A helical minibinder against an anti-sigma factor antagonist

The surface this binder covers, on an anti-sigma factor antagonist from Mycobacteriaceae, is mostly helical, with loops along one side. It mixes methionines and other hydrophobic residues with polar and positively charged ones.

The target sequence is: MSAFDNVPGSELQPHEMIRDRSDGRQLMRRGQYVQQFTEHQVDGVVVVDAVGAVDMLTAPQLQEVVTAALAREPAGLIIDMTRVDFLGSAGMQVLMVTRNRLGPGTRFGVVADGPATSRPLKITGIADLVELFSSLDVALTNFTQ

The 63-residue binder starts as: SEEELRRIRAELMELVARRVDREAEGSGESLDTVARRIREEFAFDEESFRFLQETVARRAAAR

Structure prediction before any mutation:
């Protein structure tokens, strides 16, 4: 018999993202927090990277990140939802707030191409109100030409 | 502000209510049945769902 009976691999089965804070701003994985909403820039375009669920618990943090980005009056703002696995009504509200608060020189787009994101946006009609792209590369190409 | 957020929630619910109207028209289901299905699909909390129901009812009365 070997020490392999105590292999940490059995503890890996419950490695689902665990939300252990009521504010929903951080995700826990393997005992470490992962930032759910982060940003970077590409050629003057701010890209907000979203991961996990965007719902009542997490949407306030997304709104904070987006509001701060808009205050800098960027040439473009892209919310990349490629890694979002659920988009609730609170997250849709963030998108609409963002659209309504755009400055005259800021272009806004959303990257969404999956059943958890693009489908609800298309079905509700929000896709008619915001620019929707299938990938970040497509969105950036569109914004920087 | 709280007033701005209420207006934006109302705009969102108006969009969702238009979808409720279209689906009910296409399927022959009641507005309530369609609204409840959409609540489950988008995980609306109780407050948001009540707002949707009110919006759907208001739109129906205006027709």
């Amino acid at each position: 018999m070997s020490a392999f009976d105590n292999v940490p691999g059995s503890e890996l089965q419950p490695h689902e993202m665990i939300r252990d804070r009521s504010d929903g701003r951080q995700l826990m994985r393997r005992g470490q927090y992962v930032q759910q909403f982060t940003e970077h820039q590409v050629d003057g375009v701010v890209v907000v990277d979203a991961v996990g669920a965007v719902d009542m618990l997490t949407a306030p943090q997304l709104q904070e990140v987006v509001t701060a980005a808009l205050a800098r009056e960027p040439a473009g703002l892209i919310i990349d939802m490629t890694r979002v696995d659920f988009l609730g009504s609170a997250g849709m509200q963030v998108l609409m707030v963002t659209r309504n608060r755009l400055g005259p020189g800021t272009r806004f787009g959303v990257v969404a191409d999956g059943p958890a994101t693009s489908r609800p946006l298309k079905i509700t009609g929000i896709a008619d109100l915001v620019e929707l792209f299938s990938s970040l590369d497509v969105a950036l190409t569109n914004f920087t030409q | 502000s709280e007033e701005e957020l209420r207006r934006i929630r109302a705009e969102l619910m108006e969009l969702v209510a238009r979808r409720v109207d279209r689906e009910a028209e296409g399927s022959g289901e009641s507005l309530d049945t369609v609204a409840r299905r959409i609540r489950e699909e988008f995980a609306f909390d109780e407050e948001s769902f009540r707002f949707l129901q009110e919006t759907v009812a208001r739109r129906a009365a205006a027709r």

The binder's first helix lies across target Met96 and reaches Ile123, while its second helix and the following loop meet target Met92, Ser89 and Met56. Each design is compared with the reference, the best sequence so far. Every structure, gain, loss and tie described here is computed rather than measured.

What does R19N do to a binder arginine resting against target Ile123? Predicted affinity stays about level. Asn19 keeps that contact and hydrogen-bonds to the target's Thr124 backbone, but binder Asp45 loses target Met56, so the changes may cancel.

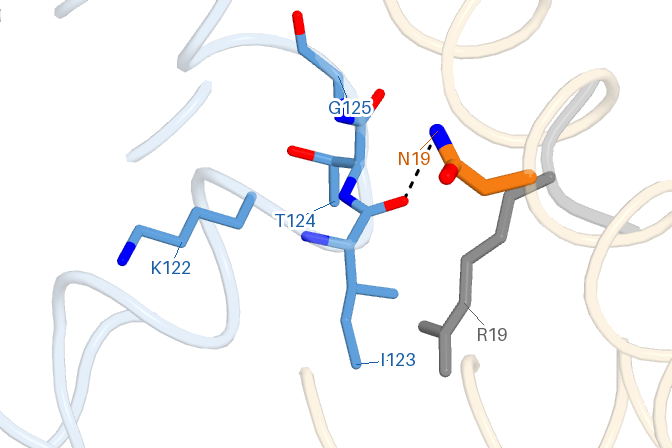
R19N beside target Ile123 and Thr124, with the old side chain gray, the new one orange and target residues blue. Only one of the repeated predictions is pictured each time, with dashes for its possible hydrogen bonds; the text follows the consensus of the predictions, so the two can differ.

How does E11I fare, replacing a glutamate that lies against target Met96? It comes out behind in the prediction. No reliable pose emerges, though this position may be too exposed for isoleucine.

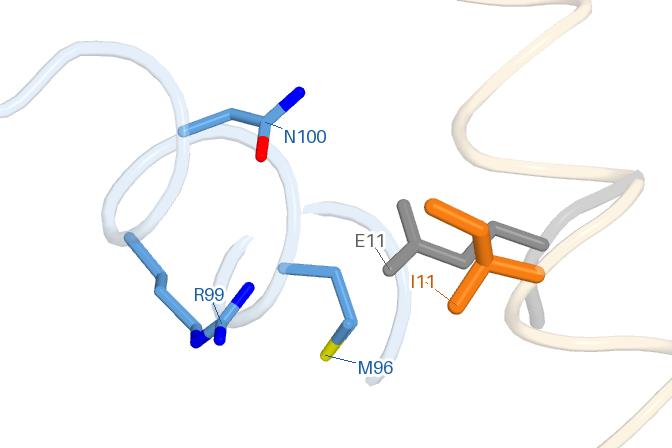
E11I with target Met96, Arg99 and Asn100.

What about L15K, E23Q and F44H together? Binder Leu15 touches target Met96, Phe44 touches target Ser89, and Glu23 has no steady partner. Predicted affinity decreases sharply, and the binder's placement is uncertain. A charge on a hydrophobic surface is a plausible cause, but no replacement is tested alone.

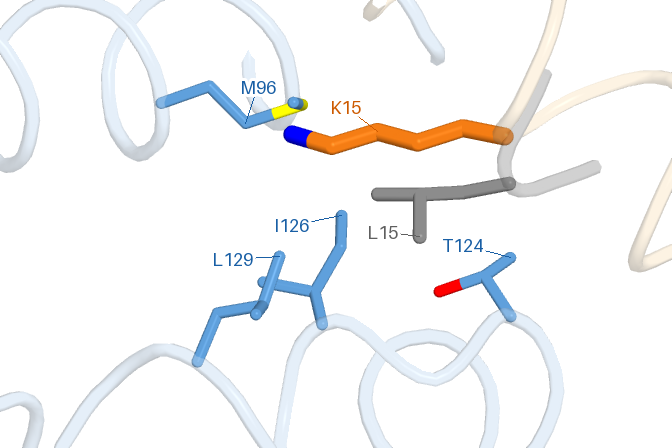
L15K, overlaid on the earlier pose, with target Met96, Ile126 and Leu129.

How do E4G, L15M and D45M compare? Binder Glu4 forms a salt bridge with target Arg101, while Leu15 and Asp45 meet target Met96 and Met56. The predicted effect is strongly negative. With three replacements and no dependable structure, the cause stays open.

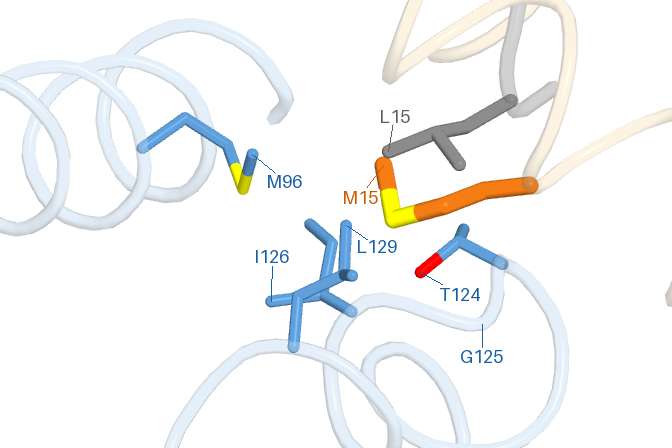
L15M with target Met96, Ile126 and Leu129.

What follows from R9S, E23W and F42Y? Binder Arg9 grazes target Gln93, Glu23 makes no lasting contact, and Phe42 sits against target Met92, Pro120 and Thr124. Predicted affinity decreases, with no trustworthy pose to show which replacement matters.

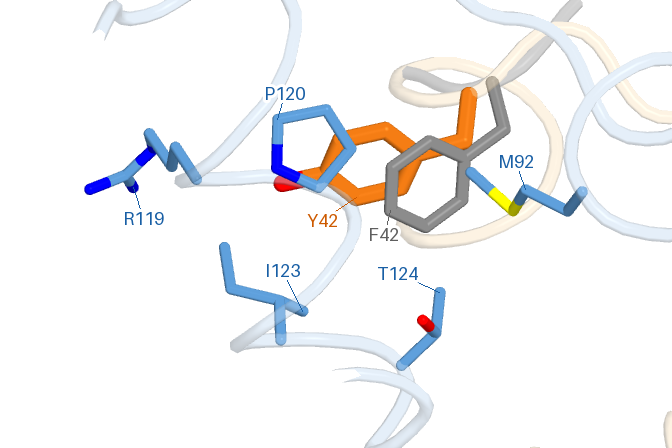
F42Y with target Met92, Pro120 and Thr124.

Does R22L matter, at an arginine that just reaches target Ile123? The predicted effect is neutral. Leu22 finds no steady partner, suggesting that this position offers little hydrophobic packing.

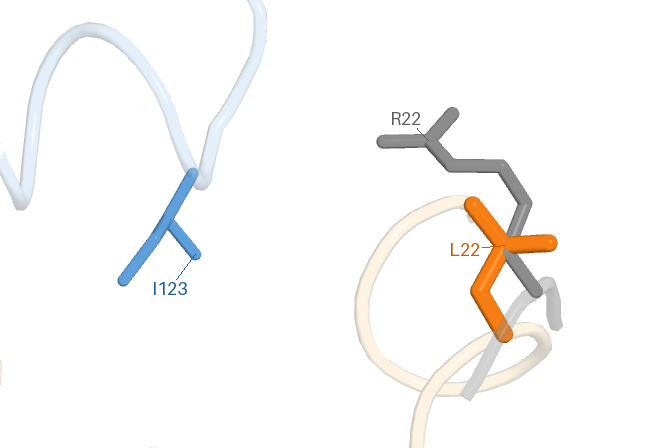
R22L with target Ile123.

What happens with D45T, where the binder's loop leans on target Met56? The design comes out far behind in the prediction, without a settled pose. Threonine branches close to the backbone, which might disturb the loop's shape.

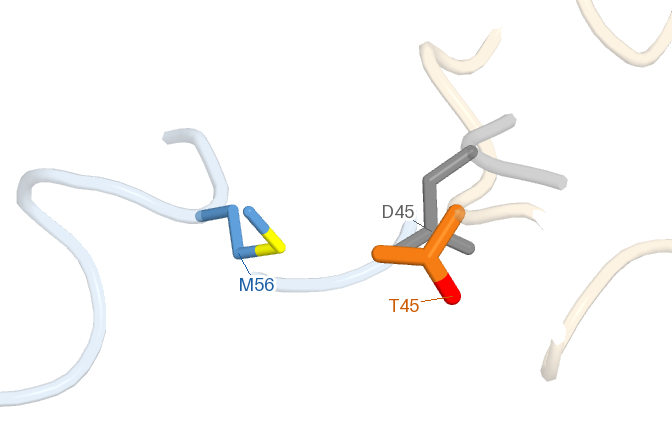
D45T with target Met56.

And V16A, at a valine that only brushes target Thr124? It is expected to hurt greatly, and the complex cannot be modelled with confidence. So light a contact hardly explains the loss; valine may also support the binder's own fold.

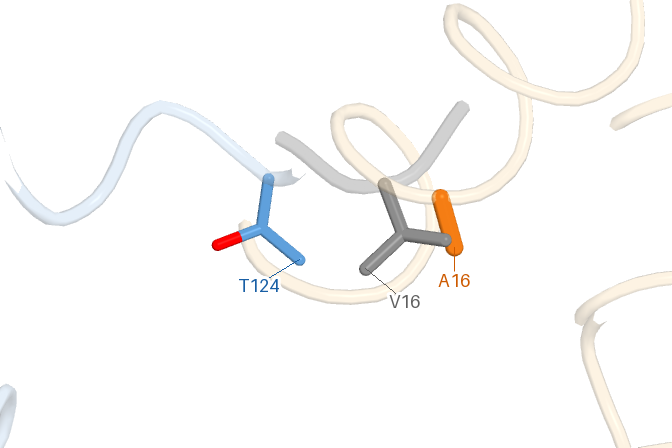
V16A with target Thr124.

How does R19L work out at the arginine beside target Ile123? Predicted affinity increases greatly, and this design becomes the reference. Leu19 keeps the contact, and binder Phe42 now reaches Ile123 too. Since polar asparagine made little difference, the likely advantage is a hydrophobic partner for the target's isoleucine.

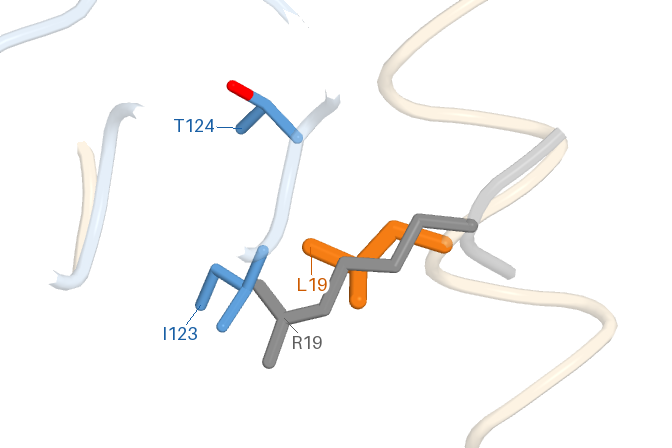
R19L with target Ile123 and Thr124.

With Leu19 in place, what do L5Y, R9P and D45S do? Binder Leu5 skims target Gln93, Val97 and Arg101, Arg9 grazes that same glutamine, and Asp45 meets target Met56. The prediction is roughly a tie. Tyr5 brushes target Gln93, Pro9 rests against it, and Ser45 retains the Met56 contact. Position 45 apparently can do without a charge, at least in this combination.

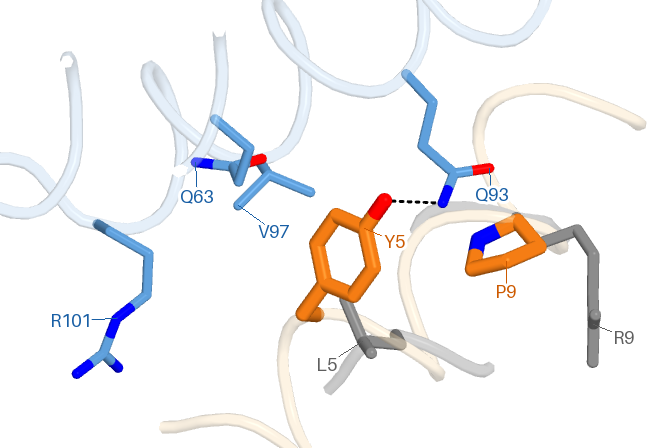
L5Y and R9P with target Gln93, Val97 and Arg101.

What does L5Q alone do to those light contacts with target Gln93, Val97 and Arg101? Predicted affinity hardly moves, so the reference stands. Gln5 hydrogen-bonds with target Gln93, perhaps only repaying the cost of separating both groups from water.

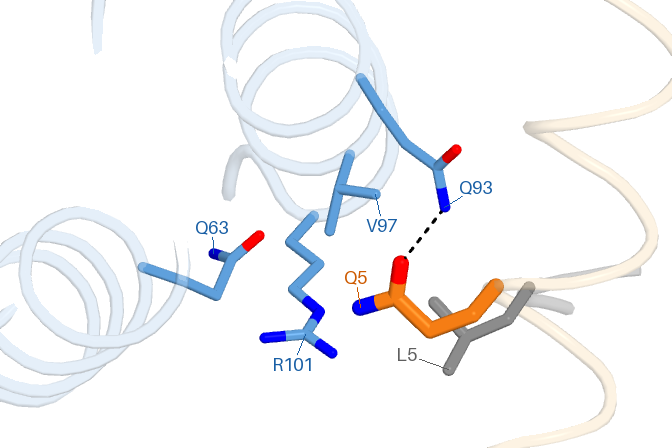
L5Q with target Gln93, Val97 and Arg101, the old binder overlaid on the new pose.

Where do E11A, L15M and F44W lead? Binder Glu11 touches target Met96 and pairs with Arg99, Leu15 also meets Met96, and Phe44 lies on target Ser89. The design comes out far behind in the prediction. Met15 and Trp44 both reach more of the target, but Ala11 loses the salt bridge and binder Phe42 loses its backbone hydrogen bond with target Ser89. The new packing may displace more useful interactions, though no single replacement can be blamed.

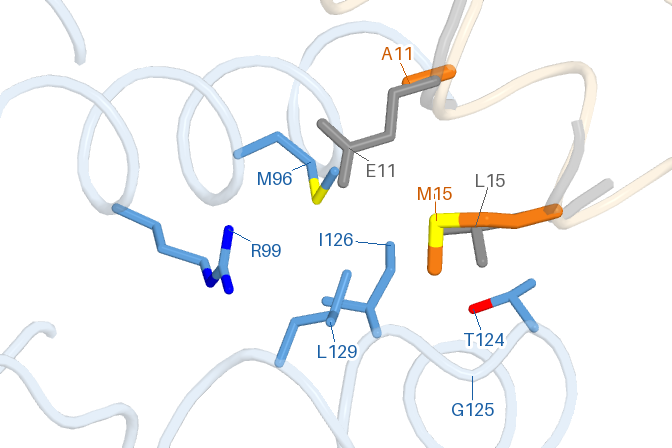
L15M and E11A with target Met96, Arg99 and Ile126.

What is the effect of L12N, at a leucine set among target Met92, Gln93 and Met96? Predicted affinity decreases steeply, and no clear pose remains. A polar amide is probably a poor fit between two methionines.

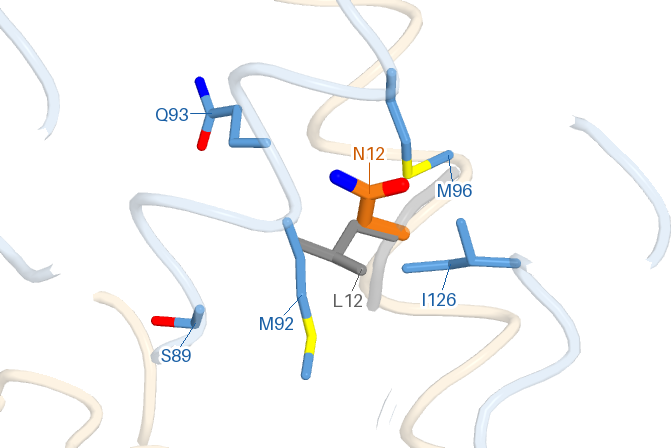
L12N, overlaid on the earlier pose, with target Met92, Gln93 and Met96.

How does F42M fare? Binder Phe42 covers target Met92, Pro120, Ile123 and Thr124, and shares a backbone hydrogen bond with Ser89. The predicted effect is strongly negative. Met42 keeps that bond but loses target Pro120 and Ile123, suggesting that a flexible chain fills this space less well than a broad ring.

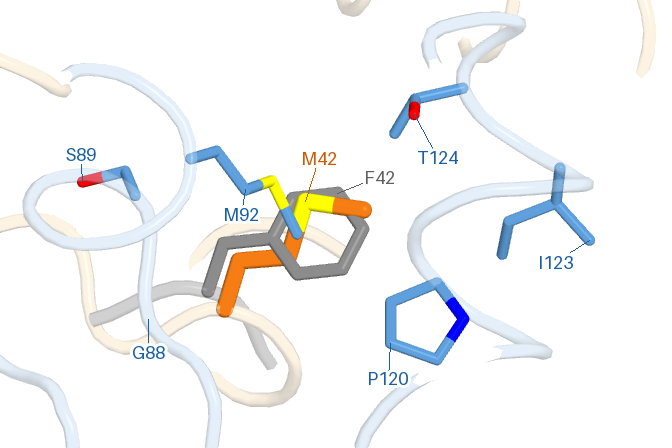
F42M with target Met92, Pro120 and Ile123.

What comes of combining L5Q, V16I and F42Y? In the reference, Leu5 lightly touches the area around target Gln93, Val16 has no steady contact, and Phe42 covers the patch around target Met92 and Pro120. This design comes out ahead in the prediction, and all three replacements join the reference. Gln5 hydrogen-bonds with target Gln93, and Ile16 reaches target Thr124. Tyr42 trades target Ile123 and Thr124 for Gly88 while keeping its other contacts. L5Q alone was neutral, hinting that the other two contribute, but their shares are unknown.

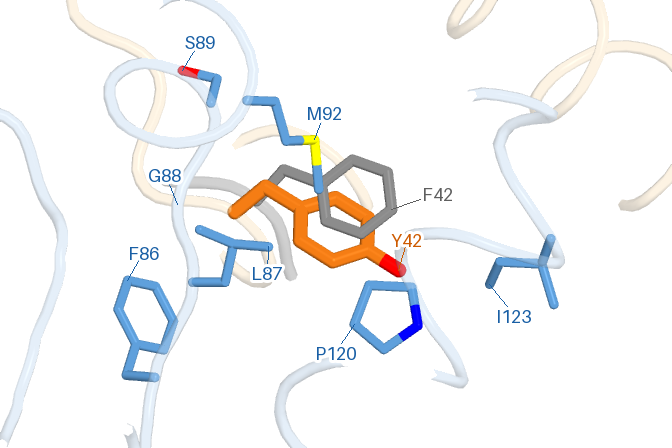
F42Y with target Gly88, Ser89, Met92 and Pro120.

What does F44I do to the loop phenylalanine lying on target Ser89? The predicted effect is positive, and the replacement is kept. Ile44 only grazes that serine, while binder Leu12 gains target Ser89 and Met96, and binder Ile16 loses target Thr124. A smaller side chain may let the first helix settle more favorably.

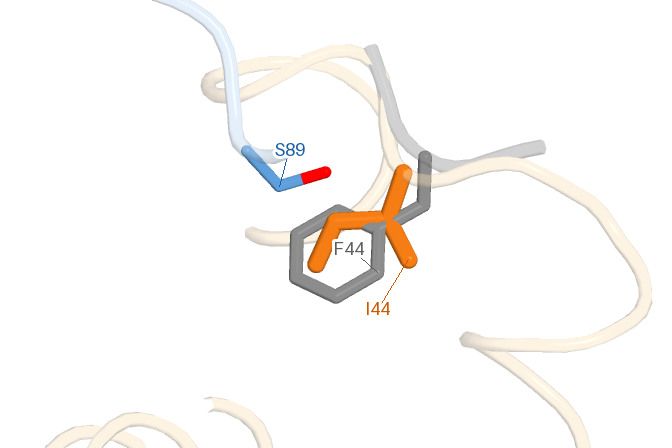
F44I with target Ser89.

Does I8V make a difference, at an isoleucine against target Met96, Val97 and Asn100? Predicted affinity is about unchanged, and the reference keeps Ile8. Val8 loses the asparagine but holds both hydrophobic partners, which seems to be enough.

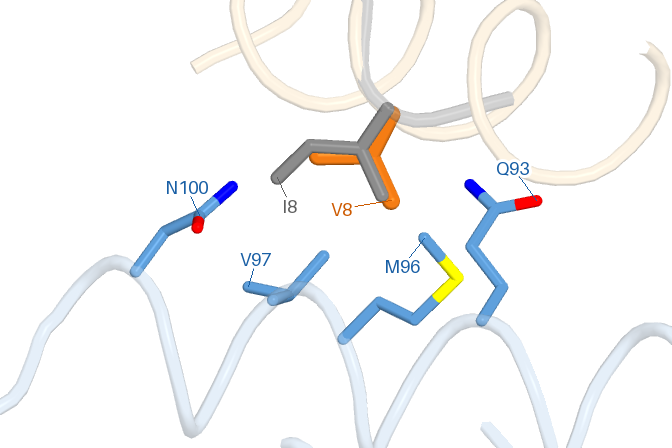
I8V with target Met96, Val97 and Asn100.

The best design overall carries L5Q, V16I, R19L, F42Y and F44I. It comes out far ahead of the start in the prediction, with a confidently modelled interface.

Its sequence is: SEEEQRRIRAELMELIARLVDREAEGSGESLDTVARRIREEYAIDEESFRFLQETVARRAAAR

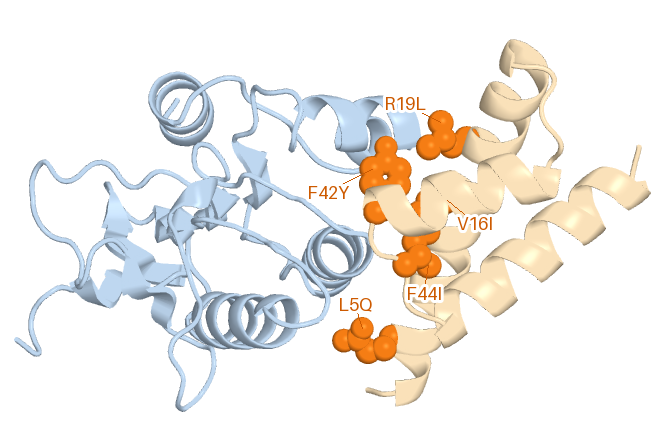
The final complex, with the target pale blue, the binder pale orange and side chains that differ from the start as orange spheres.

Against this target, the predictions favor a hydrophobic face on the binder's first helix: isoleucine or valine at 8 against target Met96 and Val97, Leu12 between target Met92 and Met96, and Leu19 on target Ile123. Leu15 belongs to that face too, although it is only replaced in combinations. Position 16 appears to need at least valine's bulk. At 42, the predictions favor an aromatic ring over target Met92 and Pro120, with a backbone hydrogen bond to Ser89, and at 44 they prefer isoleucine to phenylalanine.

Around this core, the best design keeps Glu4 paired with target Arg101, Glu11 beside target Met96 and Asp45 on target Met56, while positions 5 and 22 look more forgiving. The choices to avoid, as computed, are a polar residue at 12, alanine at 16, methionine at 42, isoleucine at 11 and threonine at 45.